# Nanobody variants against a fission yeast putative uridine kinase

The target is the putative uridine kinase C227.14 of Schizosaccharomyces pombe. The site spans a helical face and the neighbouring strands and loops, where leucines lie among polar and charged side chains.

Target sequence: MALQVDAPDVSSYDELYNRAVELLKHQQRVLIGLAGGPGSGKSTLCAILAKAWNERFGSEIVKIIPMDGFHYSLEELDRFDNPEKARALRGAEWTFDADLFYSLVRLMKKITDRELYAPSFDHAIGDPVVDDICVEPKNRILIFEGNYLLLNKPPWSDACKLYDIKAYLPVEHSVARARVAHRHLVSGLCATEEEAIERTDRNDMINLTFVEKNMVTPDIVLQQLRLKTVKTSSL

Starting nanobody: EVQLVESGGGLVQPGGSLTLSCAASGFTFRPTYLAWYRQAPGKKRELVALITWGGHTQYMDSVKGRFTISRDNAKNSVYLQMNSLRAEDTAVYYCAALAEPLDYDTWGQGTLVTVSS

Computed backbone of the complex, before any changes:
Amino acid sequence: MALQVDAPDVSSYDELYNRAVELLKHQQRVLIGLAGGPGSGKSTLCAILAKAWNERFGSEIVKIIPMDGFHYSLEELDRFDNPEKARALRGAEWTFDADLFYSLVRLMKKITDRELYAPSFDHAIGDPVVDDICVEPKNRILIFEGNYLLLNKPPWSDACKLYDIKAYLPVEHSVARARVAHRHLVSGLCATEEEAIERTDRNDMINLTFVEKNMVTPDIVLQQLRLKTVKTSSL
Amino acid sequence: EVQLVESGGGLVQPGGSLTLSCAASGFTFRPTYLAWYRQAPGKKRELVALITWGGHTQYMDSVKGRFTISRDNAKNSVYLQMNSLRAEDTAVYYCAALAEPLDYDTWGQGTLVTVSS
Repeated sequence: MALQVDAPDVSSYDELYNRAVELLKHQQRVLIGLAGGPGSGKSTLCAILAKAWNERFGSEIVKIIPMDGFHYSLEELDRFDNPEKARALRGAEWTFDADLFYSLVRLMKKITDRELYAPSFDHAIGDPVVDDICVEPKNRILIFEGNYLLLNKPPWSDACKLYDIKAYLPVEHSVARARVAHRHLVSGLCATEEEAIERTDRNDMINLTFVEKNMVTPDIVLQQLRLKTVKTSSL
Repeated sequence: EVQLVESGGGLVQPGGSLTLSCAASGFTFRPTYLAWYRQAPGKKRELVALITWGGHTQYMDSVKGRFTISRDNAKNSVYLQMNSLRAEDTAVYYCAALAEPLDYDTWGQGTLVTVSS
């Protein structure tokens, strides 16, 4: 019995893949800065692309470094002038350690012959975990992904000079709003749909608009990930 | 302006030990990677040891098992314990924050280690 299943259509991203592989012919490491606002689906897209590209290449050539690991810790936010505001607006650009991020982008571009580490973000703890992501010499394509990677404001804009490819994943505001509000409900951050929408509007949608109005020109504008129906006769 | 000041160098016999220290002074000691480099006469400056923000260490092959890098973030300091010193370890040793690589104008004077009978 043949089954029809929906699968990600990764062929829409072949331009990005081909540009990265071409660069690998004359440099050891390629850095991709992949930006998208809250609710854009950038993390899901990056995970799908890394899996597909690693399978196509035959090794773990791709490593993803999420910007989430560069949040200021809750302890650090408590040292801000207004800690309650800083916690409430966590996710805004100024609640990330942009200087640390830029420092690590520089490091990973320069040093390609040994293991290096980046922080991750542990959602159960609600805080960064130091040295949780290991970048090895075999990881020749690094995808940095996050809201502010293409922001036209130092030091984010300084990091843009280091990316070999600047990619942007746009999202329609109504789609972003629905996705983020749903996530707030499912995660338990908000108890009702009305509360989730209100929180989304006062925080996440402001951050999305900020990104859209203040970014450098990307090299590639990506399409939203689409599904295509395929038949599975041997799975 | 951040300054990196190396100390602890000197003349030592083969098989001896030295501890190098590096103190950061200035506005901000970045909690990123710290390293020791060395430069022998007529040679390129080379990375000797690296320590990550979380304390993971990496060493060049020729010093593995003999050198130990450590850091004390409360004191804004990084250290290199050098044991079983050899003549080929003779060099000027520099500390660096890797977040600012290849900025030769920000390197300090270094500290000279001479391994000789």

None of these binders has been made or assayed, so structures and outcomes alike are predictions. Numbering is sequential along each chain and follows no antibody scheme. Each mutant is built on and compared with the reference, the best design so far.

## Y33W

Binder Tyr33, in CDR1, lies against target Leu104, Leu107 and Leu116 and hydrogen-bonds to the backbone of target Tyr117. Our calculations indicate that Y33W disfavours complex formation, so the start remains the reference. The mutant has no reliable pose, but an indole may be too bulky here and cannot reproduce the tyrosine hydroxyl.

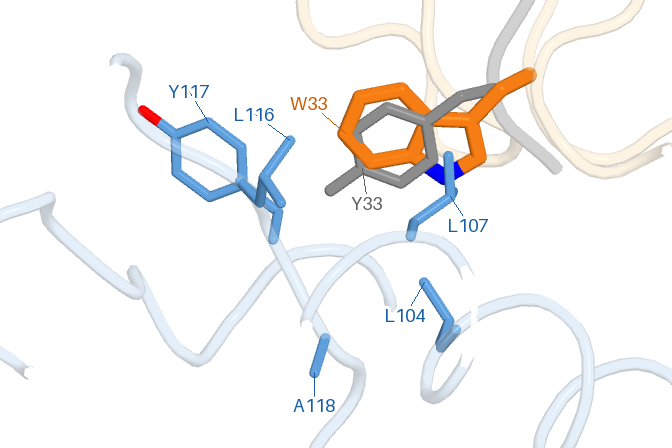
Y33W, with the old side chain gray, the new one orange, and target residues including Leu104, Leu107, Leu116 and Tyr117 blue. Dashes in these pictures mark polar contacts in a single prediction; only those that persist from model to model count as bonds in the text.

## Y33F + A99S

These swaps remove the hydrogen-bonding hydroxyl from binder Tyr33 and add one to CDR3 Ala99, which touches target Ser103. With the binder so modified, predicted affinity holds steady, and neither is kept. The pose is uncertain, so contacts cannot explain this. Perhaps the ring matters more than its hydroxyl, though the swaps could offset each other.

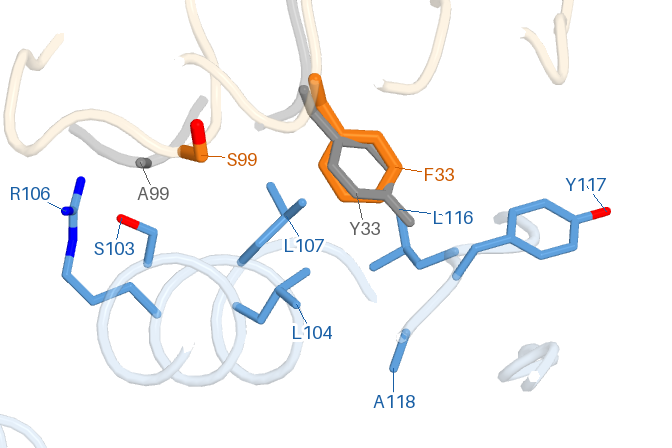
Y33F + A99S with target Ser103, Leu104, Leu107 and Tyr117.

## A99L

Binder Ala99 offers target Ser103 only a methyl group. For A99L, the model expects binding to hold, and alanine stays. In a shifted pose, the leucine meets target Ser103 while its backbone hydrogen-bonds to that serine and target Arg106. Binder Pro101 and Leu102 also reach the arginine, yet the added contacts bring no evident benefit.

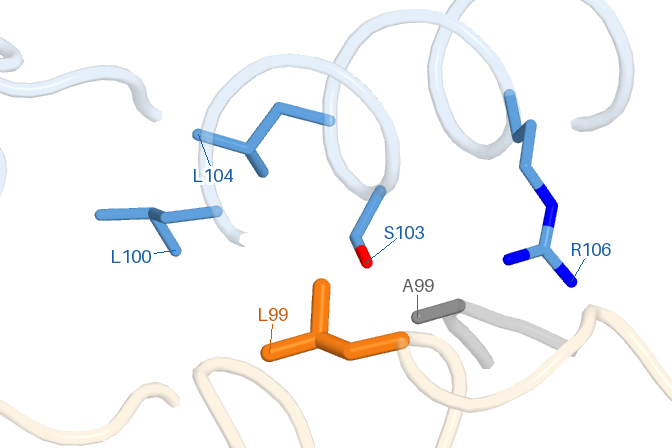
A99L with target Leu100, Ser103, Leu104 and Arg106.

## T32H + A99P

Binder Thr32, in CDR1, only grazes target Leu100, Ser103 and Leu104, while binder Ala99 rests on the same serine. Carrying T32H + A99P, the nanobody is predicted to bind far more strongly, and it becomes the reference.

The pose shifts. His32 sits against target Leu100 and Leu104 and hydrogen-bonds to target Asp131, and Pro99 fits against target Ser103, Arg106 and Leu107. Binder Glu100 and Asp103 form salt bridges with target Arg106 and Lys110, respectively. Histidine may fill spare room while proline stiffens CDR3, but their contributions cannot be separated.

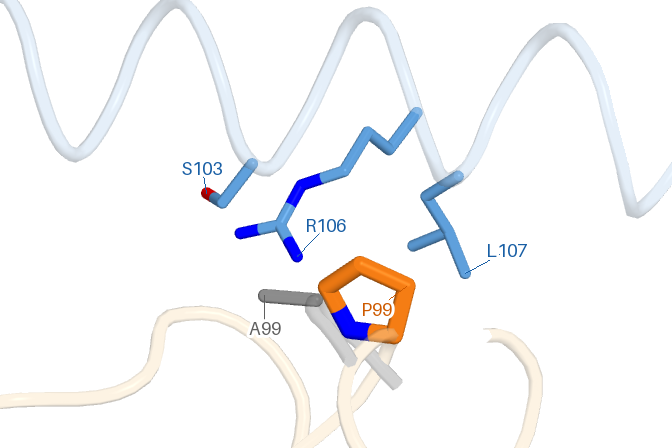
A99P with target Ser103, Arg106 and Leu107.

## Y33T + P99N

Binder Tyr33 covers the target's leucine patch, and binder Pro99 meets target Ser103, Arg106 and Leu107. Modelled together, Y33T + P99N appear to impair binding severely and are dropped. No dependable pose emerges. Small polar side chains probably cover the leucines poorly, though either swap could dominate the loss.

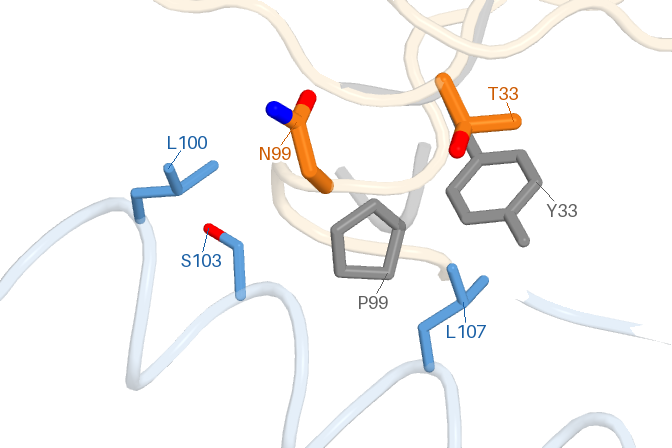
Y33T + P99N near target Leu100, Ser103 and Leu107, with the old binder superposed on the new pose.

## H56Q + D103Q

Binder His56, in CDR2, contacts target Tyr117 and hydrogen-bonds to target Asp131, while binder Asp103 pairs with target Arg106 and Lys110. The calculations indicate that H56Q + D103Q slightly disfavours the complex, so the reference stands.

Gln56 keeps the packing without the hydrogen bond, and Gln103 has just a hydrogen bond to target Arg106. Weaker polar pairing may explain the small cost, despite a new salt bridge from binder Arg30 to target Glu76.

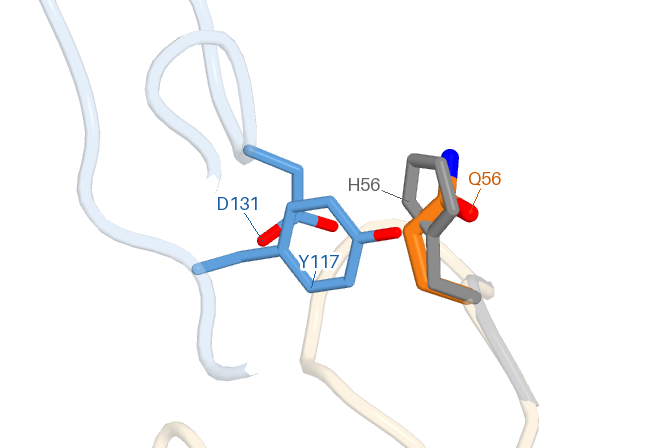
H56Q with target Tyr117 and Asp131.

## H56Y

Here binder His56, against target Tyr117 and Asp131, changes alone. With H56Y, computed affinity holds steady, and histidine stays. The tyrosine still meets target Tyr117 and now hydrogen-bonds to target Glu115, which may offset the bonds that binder positions 54 and 56 no longer make to target Asp131.

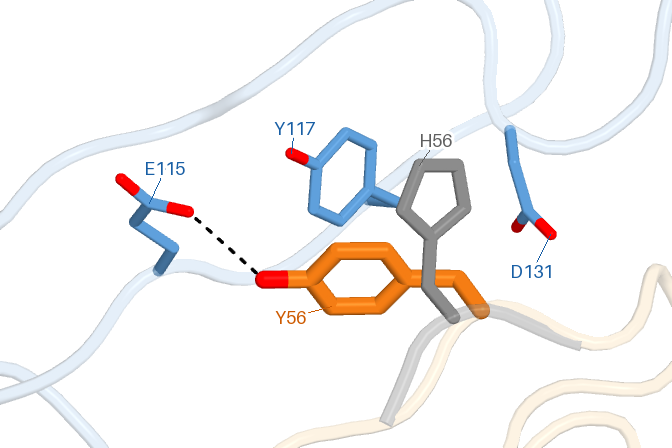
H56Y with target Glu115, Tyr117 and Asp131.

## P31H + H56K

Binder Pro31, in CDR1, makes no lasting contact, whereas binder His56 touches target Tyr117 and Asp131. For P31H + H56K, the model expects binding to rise, and both swaps enter the reference.

His31 hydrogen-bonds to target Asp97, leans on target Leu100 and bonds through its backbone to target Ser103. Lys56 retains only the packing. Binder Arg30 pairs with target Asp97 and binder Trp53 reaches target Phe70 and Leu100, while binder His32 and Tyr33 give up some contacts. The new CDR1 arrangement plausibly helps, but neither swap is tested alone.

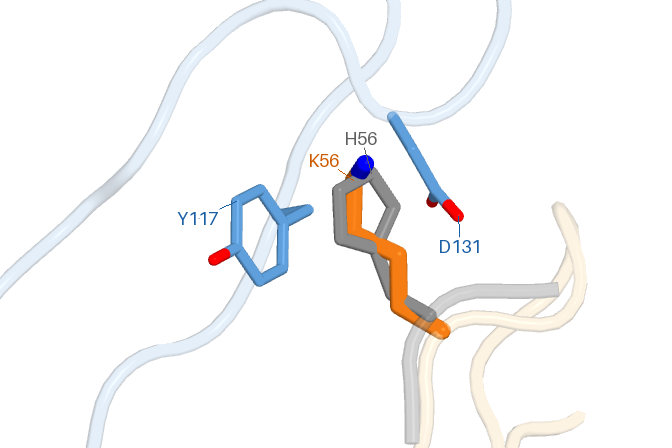
H56K with target Tyr117 and Asp131.

## K56N

Binder Lys56 lies along target Tyr117 and Asp131. Carrying K56N, the nanobody is expected to bind much like the reference, which keeps lysine. Asparagine still touches target Tyr117 and restores a hydrogen bond to target Asp131, suggesting that this bond is worth little from position 56.

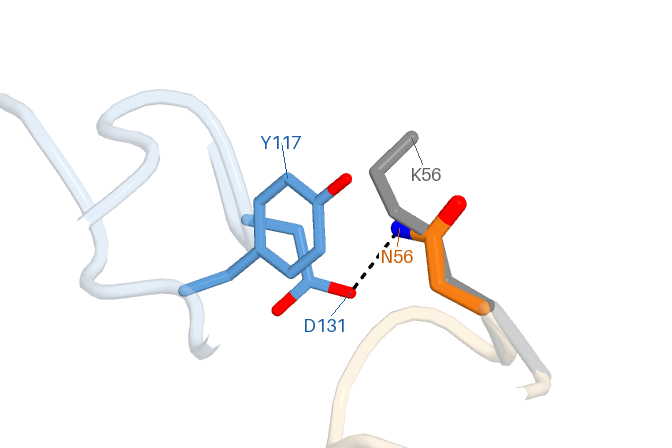
K56N with target Tyr117 and Asp131.

## L102G

Binder Leu102, in CDR3, rests on target Lys110 and Ile111, its backbone hydrogen-bonded to the lysine. When L102G is modelled, it appears to enhance binding slightly, giving a new reference.

The backbones of binder Gly102 and Glu100 now bond to target Arg106, and binder Leu98 reaches target Ile111. Binder Asp103 loses its salt bridges, and binder His31 its bond to target Asp97. Glycine's flexibility may let the loop settle against the helix, with these losses limiting the gain.

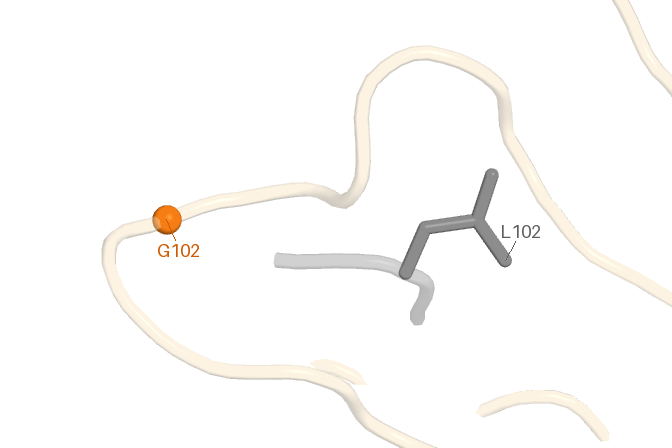
L102G, with the old binder superposed on the new pose.

## L98S

Binder Leu98, in CDR3, makes a hydrophobic contact with target Ile111. Our calculations indicate that L98S strongly disfavours complex formation, so leucine stays. The mutant cannot be placed with confidence. Serine presumably forfeits the nonpolar contact and may also undermine the loop's shape.

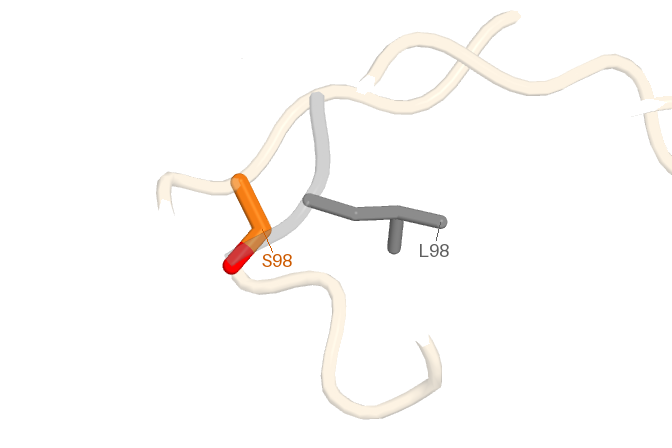
L98S, with the old binder overlaid on the new pose.

## R30V + E100W

Binder Arg30 forms a salt bridge with target Asp97, as binder Glu100 does with target Arg106 and Lys110. Through R30V + E100W the binder loses both charges, and its predicted affinity holds steady. Neither swap is kept.

Val30 just brushes target Leu100, and Trp100 preserves the backbone bond to target Arg106. The salt bridges may contribute little overall, as is common where water competes for the charges.

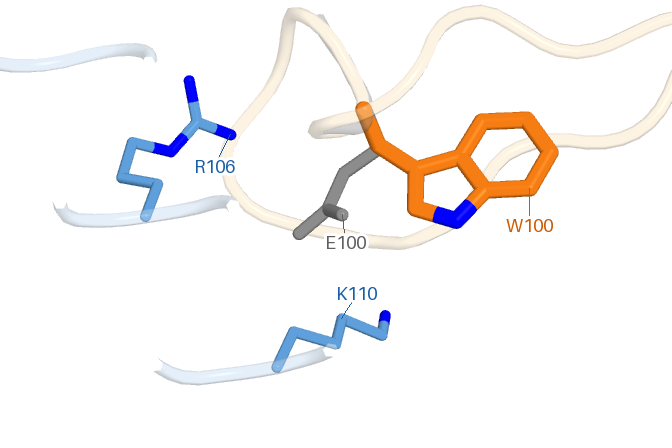
E100W with target Arg106 and Lys110.

## G54Y

Binder Gly54, in CDR2, hydrogen-bonds through its backbone to target Asp131. For G54Y, the model expects binding to fall, and glycine is retained.

The tyrosine lies against target Val130 and Asp131, but the backbone bond is gone. Other contacts rearrange, with binder His31 leaving target Leu100 and binder Trp53 leaving target Pro119. The ring probably disturbs a close fit by more than its new packing repays.

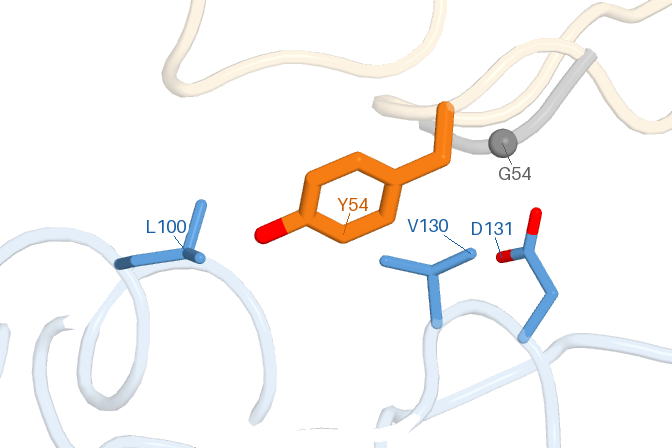
G54Y with target Leu100, Val130 and Asp131.

## Q58A

Binder Gln58, in CDR2, hydrogen-bonds to the backbone of target Glu115. Carrying Q58A, the nanobody is predicted to bind about as well as the reference, which is unchanged. Alanine only skims target Arg114, which binder Leu50 now contacts, and CDR3 loses some polar contacts. The glutamine's bond seems dispensable.

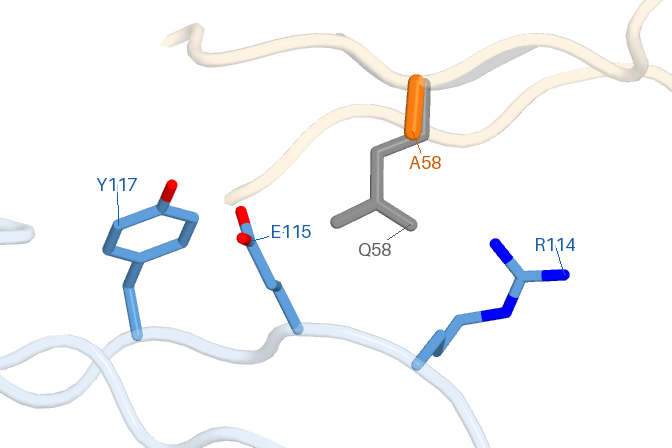
Q58A with target Arg114, Glu115 and Tyr117.

## P31H + T32H + H56K + A99P + L102G

The best design is the reference established by L102G, which carries these five swaps. It is predicted to bind far better than the start, with a confidently modelled interface.

Final sequence: EVQLVESGGGLVQPGGSLTLSCAASGFTFRHHYLAWYRQAPGKKRELVALITWGGKTQYMDSVKGRFTISRDNAKNSVYLQMNSLRAEDTAVYYCAALPEPGDYDTWGQGTLVTVSS

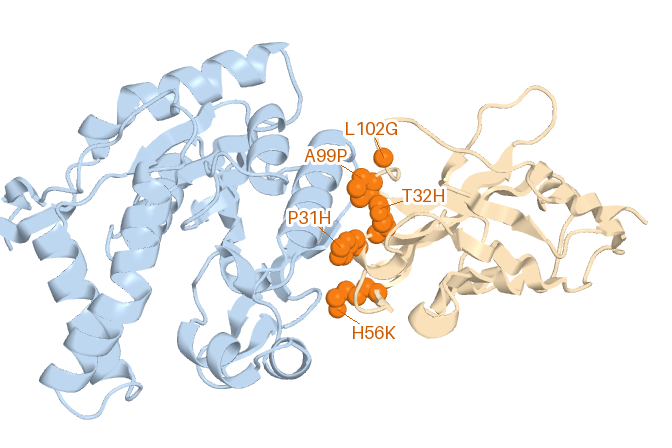
The whole final complex, with the target pale blue, the binder pale orange and the side chains that differ from the start as orange spheres.

## What this target wants

The predictions favour nonpolar cover for the helical face and its surroundings. That means a tyrosine-sized ring at binder position 33 over target Leu107 and Leu116, and leucine at 98 against target Ile111. Binder Trp53, never varied, covers target Phe70, Leu100, Leu104 and Pro119. In the binder, His32 with Pro99 and His31 with Lys56 are favoured as pairs.

They also favour loops whose backbones can hydrogen-bond to the target, with binder Gly54 beside target Asp131 and, more modestly, binder Gly102 beside target Arg106. Binder position 56 accepts several side chains that reach target Tyr117, while the charges at 30 and 100 and the amide at 58 look negotiable. The binder changes to avoid, by these predictions, are tryptophan at 33, a bulky ring at 54, serine at 98, and small polar residues at 33 and 99 together.